# Reshaping a nanobody against a Muribaculaceae DUF1573 protein

The surface covered by this nanobody was a patchwork of loops and short stretches of strand on a DUF1573 domain-containing protein from Muribaculaceae. It offered greasy side chains near the start of the chain, a small threonine-glycine-aspartate loop and an outlying lysine.

Target: MKRFQVFIAAFAVCAVQTFAAQPLAAPLSPNHNFGNIAEKGGRVSCEFKVVNTGDKPLVFISATAACGCTKPKVPKQPVAPGDTAVVVVSYDPYGRPGEFNKTVTVKTNAKPSKLKLRITGTVIPGK

Starting nanobody: QVQLQESGGGLVQAGGSLRLSCAASGNDFENSMIGWYRQAPGKEREFVAAILRRDKTVYADSVKGRFTISRDNAKNTVYLQMNSLKPEDTAVYYCASTSNGYWGQGTQVTVSS

This is the structural model for those sequences.
Amino acid sequence: MKRFQVFIAAFAVCAVQTFAAQPLAAPLSPNHNFGNIAEKGGRVSCEFKVVNTGDKPLVFISATAACGCTKPKVPKQPVAPGDTAVVVVSYDPYGRPGEFNKTVTVKTNAKPSKLKLRITGTVIPGK
Amino acid sequence: QVQLQESGGGLVQAGGSLRLSCAASGNDFENSMIGWYRQAPGKEREFVAAILRRDKTVYADSVKGRFTISRDNAKNTVYLQMNSLKPEDTAVYYCASTSNGYWGQGTQVTVSS
């Protein structure tokens, strides 16, 4: 009795990727270094310029940081294709001597939906 | 609808130059907004440059004055001219359309010190 082995030929299916027009968040400088800042000097802030390099309005949904020391503020209005938005990030150095490195996660309607911005610096004690 | 293919990467000494190409296929190239992004090992992908509607150009601050993005509509190609290259520019470079669902396979740029 002869055994017939049936080989099933697996055809590789090339997935055709379909695209929908989307916003794109393009930060011009995703990192900001405050340098040396005084512990008792009050909050410092910086601006992150974000260009919508996509073809649909960019919407900022939320922004979060792990520490109440770091407060992000995002625009409330949609950003038209090609326009620039500003995300403001502030840092409270009081009670936090030494080096810091904080990440802000900004959620948008773009894909990928999360944009990471970073602030760094050194808090100088007693000042 | 737009398919993209990168080329032009390689090994170059610091201070040197390279030109990357992003060849587009499909219709409506002249109305496409096309950008360049890069990713170094262990780092997040970052924006480099884009050519937008009416040929408005946008550059990341880290490359402004050194890189130039351009479009040749007759060849359906976007170029990234990279001058004054630094070791920090070492990365895989990707082009992408504004439709953002398609990224090429990338082209490696290595800048030796």

All structures and binding outcomes here were computed, not measured. Residues are numbered sequentially along each chain, without an antibody numbering scheme.

At the start, the binder's CDR1 and CDR2 loops gathered around target T53, G54 and D55, while CDR3 lay against target F19, Q22 and L24. In the framework, E44 formed a salt bridge with target K116, and D61 hydrogen-bonded to target L28 and S29. At each step, a script made changes to the best design so far, called the reference.

## 1. Changes in CDR3

With T98V, N100E and Y102F, the interaction was predicted to suffer badly. In the reference, T98 rested on target G54, Y102 on target F19, and N100 hydrogen-bonded to the backbone of target K111. Glutamate lacks asparagine's hydrogen-bond donor, a possible cost, but the variant had no reliable placement against which to check this.

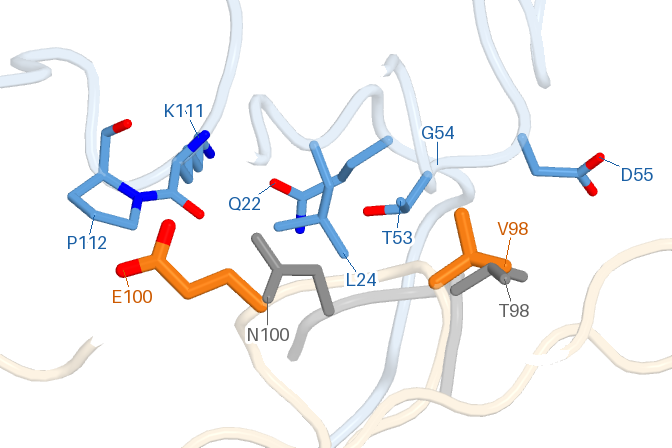
T98V and N100E laid onto the earlier pose near target Q22, L24, G54 and K111, with old side chains in gray, new ones in orange and target residues in blue. In every panel, a dashed line is a polar contact in that particular model; the text goes by what most predictions agree on, which may be fewer bonds.

## 2. Changes in CDR2 and CDR3

For L52K, T98N and G101N, predicted binding fell sharply. K52 traded leucine's packing on target T53 for a hydrogen bond to the target G82 backbone. N98 bonded to the target G54 backbone, and N101 reached target L24. However, the binder shifted, M33 left target G54 and D55, and the E44 salt bridge broke. Those losses apparently outweighed the new bonds.

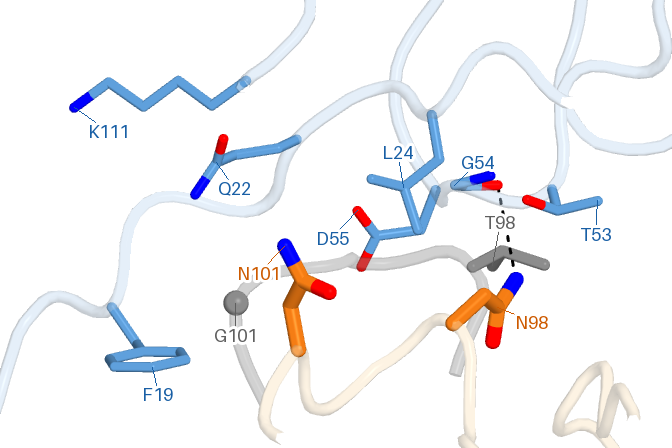
T98N and G101N near target F19, Q22, L24 and G54.

## 3. Changes in CDR2 and CDR3

The computed verdict on A50Q, L52N and S99R was strongly detrimental. L52 had packed on target T53, A50 had grazed it, and S99 had skimmed target F19 through Q22. Longer side chains at 50 and 99 may have crowded the interface, though no dependable model of the complex emerged.

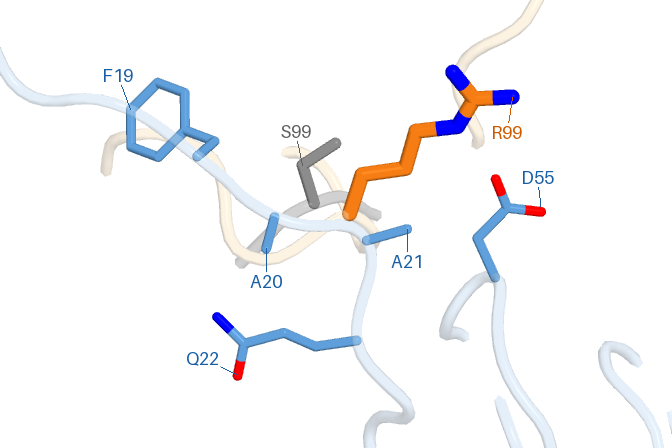
S99R laid onto the earlier pose beside target F19, A20, A21 and Q22.

## 4. Changes in CDR2 and CDR3

When L52V, K56N and G101T came together, modelled binding worsened greatly. Shorter side chains might not reach target T53 and G82 as L52 and K56 had, and threonine is less flexible than the glycine it replaced near target F19. The variant's position was too uncertain to confirm either idea.

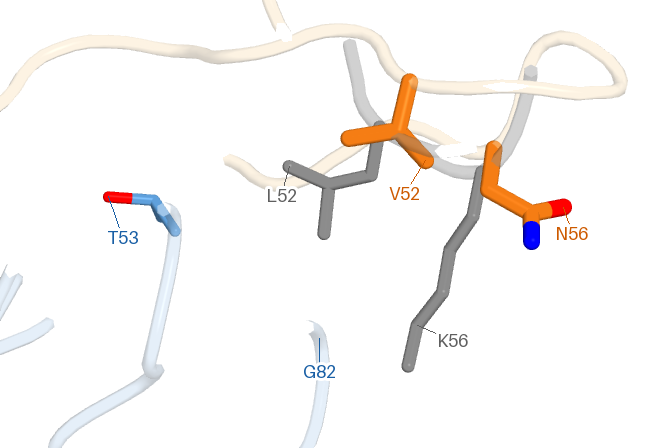
L52V and K56N laid onto the earlier pose near target T53 and G82.

## 5. Changes in all three CDRs

The complex bearing M33T, A50S and T98S was predicted to be tighter than the reference. T33 gave up methionine's packing on target G54 and D55, and S98 left G54 to hydrogen-bond through its backbone to target Q22. As the binder shifted, S50 and V58 settled against target T53, while Y102 left target F19. A closer fit around T53 may explain the gain. This variant became the reference.

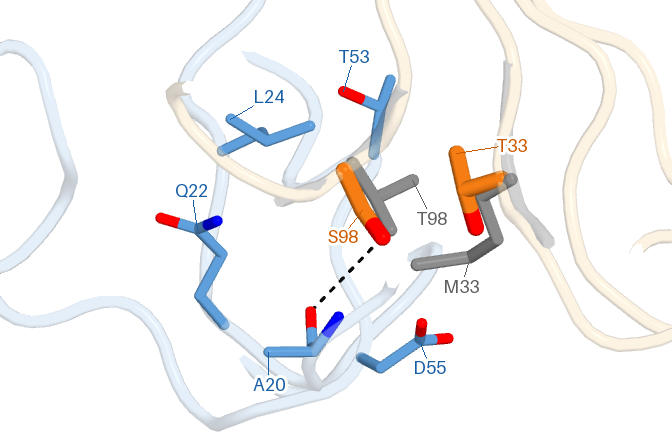
T98S and M33T near target Q22, L24, T53 and D55, with the old binder laid onto the new pose.

## 6. Changes in CDR2 and CDR3

With R53Y, S97M and S99I, the modelled interaction suffered heavily. R53 had formed a salt bridge with target D55, whereas uncharged tyrosine found no lasting partner. M97 stayed clear of the target and I99 only brushed it, so nothing evidently replaced the charge pair.

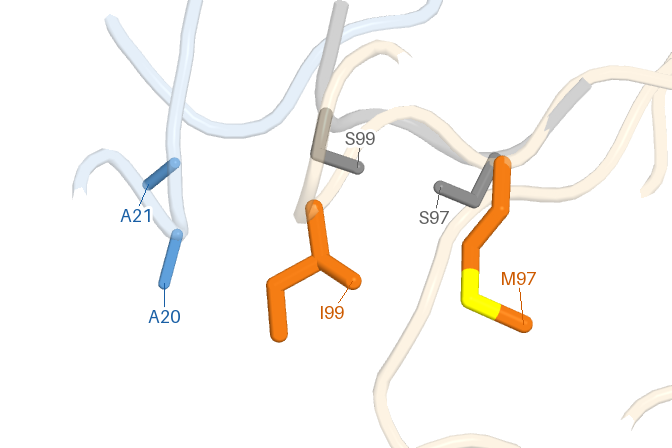
S99I and S97M near target A20 and A21, with the old binder laid onto the new pose.

## 7. Changes in all three CDRs

For N27G, R53S and Y102L, expected binding dropped steeply. Short, neutral S53 lost the bridge to target D55, and neither G27 nor L102 held a contact. The binder also moved, pulling L52 off target T53 and breaking the bond from S98 to target Q22.

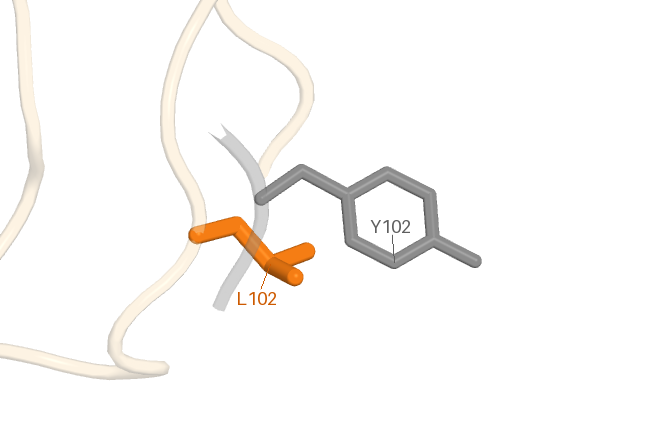
Y102L, with the old binder laid onto the new pose and no target residue close enough to draw.

## 8. Changes in CDR1 and CDR2

N27Y, T33Y and R53K were judged highly detrimental to predicted binding. Y33 spread over target T53, G54, D55 and P81, far beyond threonine's light touch, but Y27 found no partner and S98 lost its bond to target Q22. K53 kept the positive charge yet missed target D55. Arginine's longer reach may matter, although the binder's shift could also explain this.

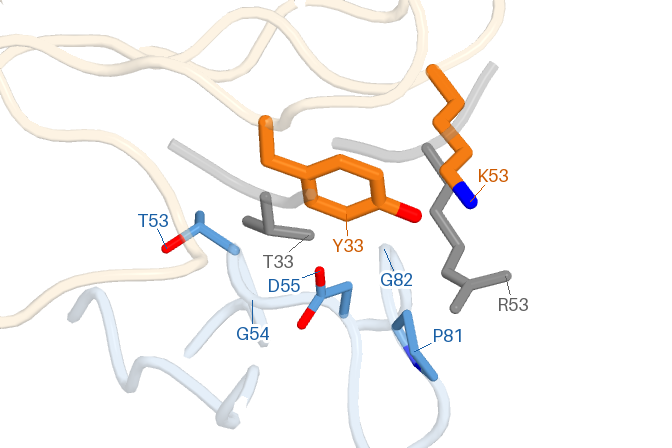
T33Y and R53K near target T53, G54, D55 and P81.

## 9. Changes in CDR2 and CDR3

When K56E, S97T and S98G were combined, computed binding worsened markedly. Glutamate could not donate lysine's hydrogen bond to the target G82 backbone, and V58 slid off target T53. T97 and G98 both bonded through their backbones to target Q22, and new bonds formed to target T53 and D55, but these apparently did not compensate.

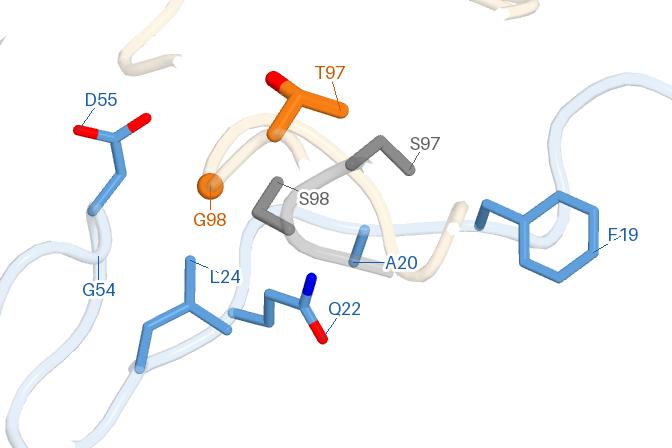
S98G and S97T near target F19, A20, Q22 and D55.

## 10. Changes in CDR1 and CDR3

The complex carrying D28I, T33L and Y102F was expected to be tighter than the reference. Aspartate had only grazed target F19, whereas I28 packed against it, a natural match between nonpolar side chains. L33 covered target G54 and D55, while F102, like the tyrosine before it, made no steady contact. The added CDR1 packing plausibly explained the gain, and all three changes were carried into the new reference.

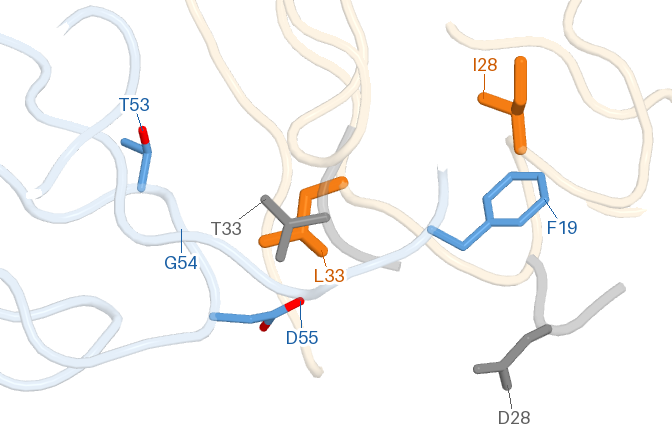
T33L and D28I near target F19, T53, G54 and D55.

## 11. Changes in all three CDRs

With L33F, S50A and S98I, the predicted interaction suffered severely. The binder docked differently: F33 moved from leucine's place on target G54 and D55 to target V51, T53 and G82. A50 lost serine's contact with T53, and I98 landed on target L28. The bulkier residues may not have fitted the earlier arrangement.

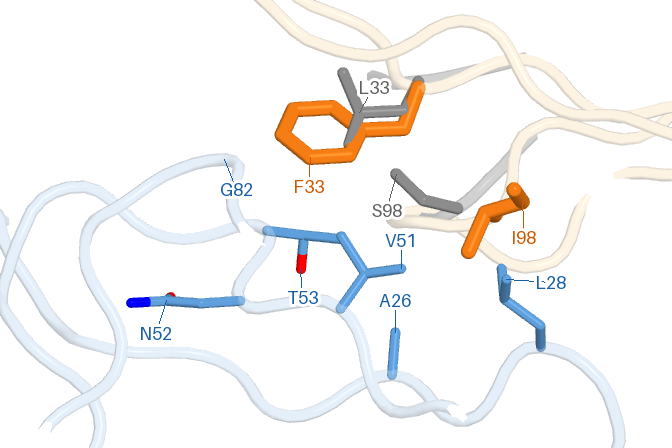
L33F and S98I near target L28, V51, T53 and G82, with the old binder laid onto the new pose.

## 12. Changes in CDR1 and CDR3

For I28V, L33F and S99T, modelled binding went far down. In the reference, I28, N31 and S99 all packed on target F19, and S99 hydrogen-bonded to the target A20 backbone. Here V28 and N31 came away, and T99 kept only a faint touch. F33 still covered target G54 and D55, making the loosened grip on F19 a likely cause.

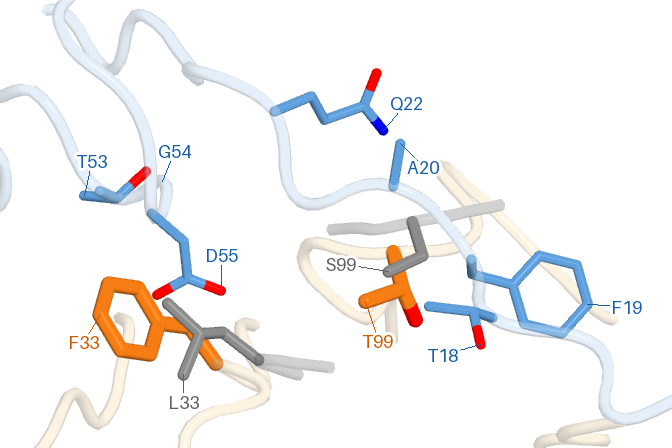
L33F and S99T near target F19, A20, G54 and D55.

## 13. Changes in CDR1 and CDR3

The prediction for L33M, S98D and N100H was strongly unfavorable. L33 had rested on target G54 and D55, S98 near target Q22 and L24, and N100 on target T18. Methionine had worked at 33 in the starting design, which casts suspicion on the CDR3 changes, but no trustworthy complex was available to explain the result.

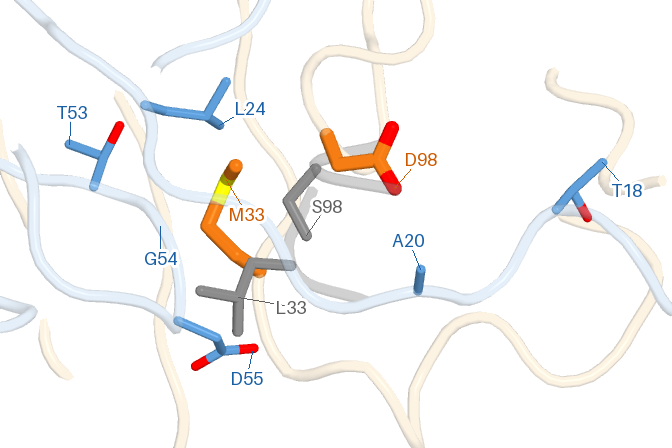
L33M and S98D laid onto the earlier pose near target L24, G54 and D55.

## 14. Changes in CDR1 and CDR2

When I28T, L33Q and L52F were introduced, expected binding worsened substantially. The more polar T28 and Q33 gave up packing on target F19 and on target G54 and D55, respectively. F52 kept target T53 and added target G82, but the binder shifted, costing N31 its contact with F19 and R53 its salt bridge.

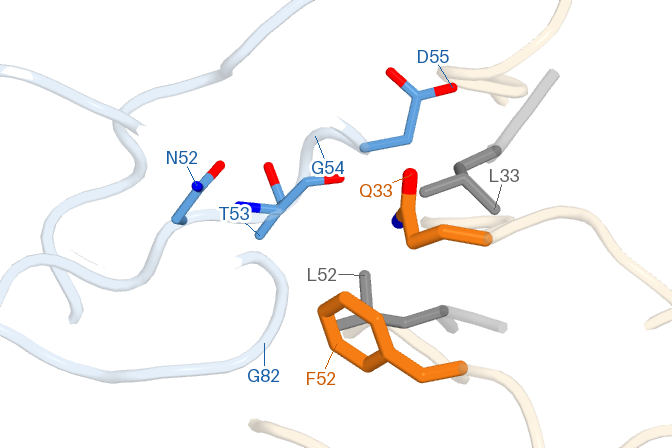
L33Q and L52F near target T53, G54, D55 and G82.

## 15. Changes in all three CDRs

The complex with L33G, L52F and S98P was predicted to be much looser than the reference. Glycine left no side chain to cover target G54 and D55. F52 again reached target G82, and P98 packed on target L24. Yet the shifted binder lost the E44 salt bridge, N31's contact with target F19 and S50's with target T53.

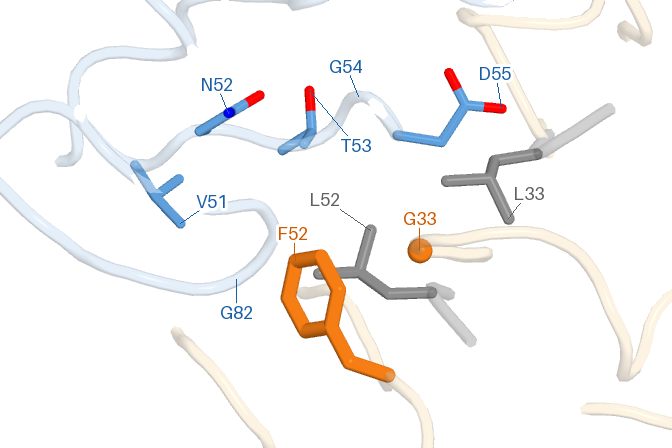
L52F and L33G near target T53, G54, D55 and G82.

## 16. Changes in CDR1 and CDR2

With L33F, S50K and Y59S, the computed interaction suffered greatly. F33 retained leucine's contacts, K50 added a hydrogen bond to the target T53 backbone, and S59 grazed target L28 as tyrosine had. V58 lost its packing on T53, but the contacts alone did not account for so large a drop.

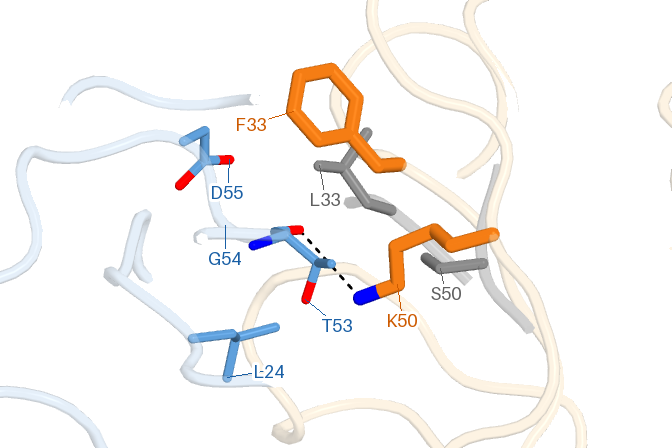
L33F and S50K near target T53, G54 and D55.

## 17. Changes in all three CDRs

For I28L, R53T and S99G, predicted binding plunged. The changes removed the side chain that paired with target D55 and altered two that packed on target F19. Disturbing both sites may have been too much, though the variant could not be placed with confidence.

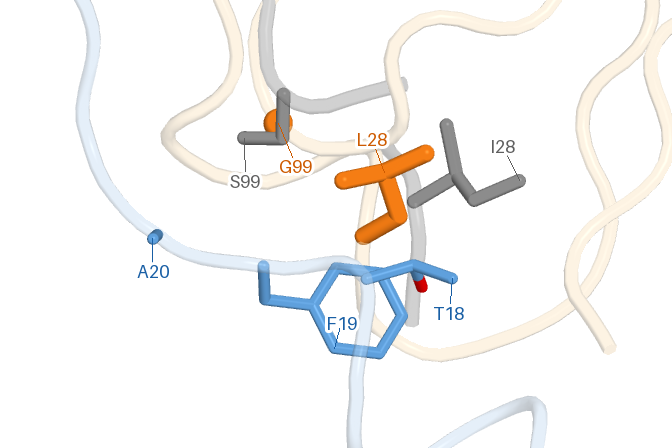
S99G and I28L laid onto the earlier pose near target T18, F19 and A20.

## 18. Changes in CDR1 and CDR3

The modelled verdict on I28F, N31W and S99L was heavily detrimental. Aromatic rings might seem good partners for target F19, but F28 and W31 both lost contact with it. L99 still packed there, without serine's hydrogen bond to target A20. Fit seemed to matter more than greasiness alone.

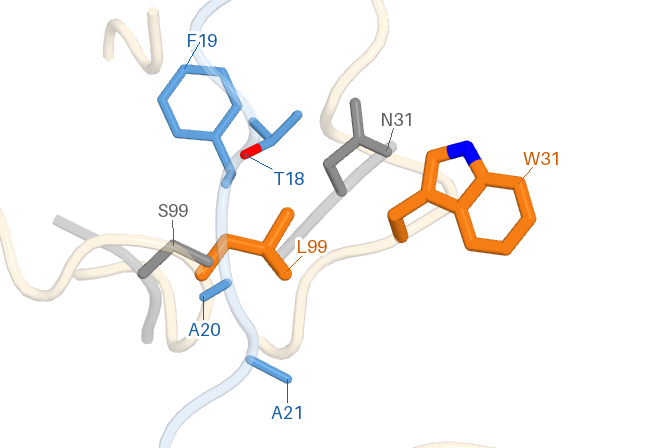
S99L and N31W near target T18, F19, A20 and A21.

## 19. Changes in CDR2 and CDR3

When L52W, Y59F and S99R were tried, computed binding worsened dramatically. Much larger residues replaced L52, which had sat on target T53, and S99, beside target F19 and A20. Y59 had only skimmed target L28. Crowding was plausible, but no convincing docking resulted.

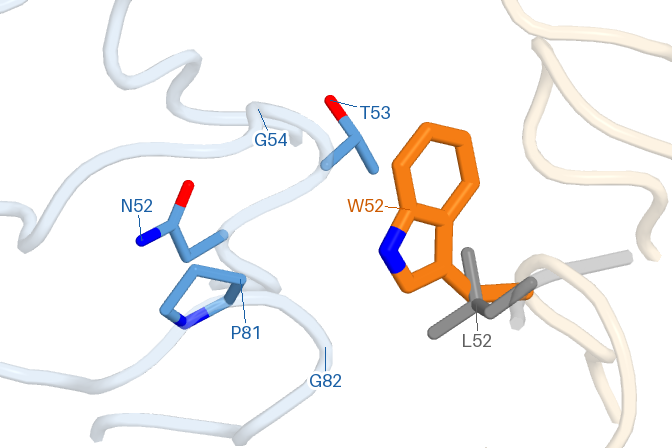
L52W near target N52, T53, G54, P81 and G82.

## What this target wants

The best design came from step 10. It carried D28I, M33L, A50S, T98S and Y102F, and was predicted, with a confidently modelled interface, to bind far better than the start.

Final nanobody: QVQLQESGGGLVQAGGSLRLSCAASGNIFENSLIGWYRQAPGKEREFVASILRRDKTVYADSVKGRFTISRDNAKNTVYLQMNSLKPEDTAVYYCASSSNGFWGQGTQVTVSS

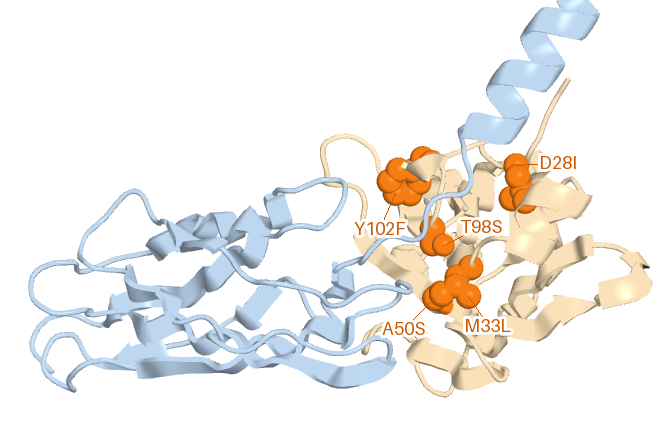
The final complex, with the target in pale blue, the binder in pale orange and side chains that differ from the start as orange spheres.

Because changes always came in groups, the preferences at individual positions are inferences. The predictions favor surrounding target F19 with a nonpolar isoleucine at binder position 28, alongside N27, N31 and a small serine at 99 that also bonds to the target A20 backbone.

Around target T53, G54 and D55, they favor modest side chains: leucine at 33 and 52, serine at 50 and valine at 58. They also favor keeping the polar anchors, with binder R53 paired to target D55, K56 to the target G82 backbone, E44 to target K116, and D61 to target L28 and S29.

The predictions argue against replacing R53, even with lysine, against aromatic rings at 28, 31, 33 or 52, and against enlarging S99. An extra hydrogen bond or a broader contact was rarely worth having if the binder slid off its existing ones.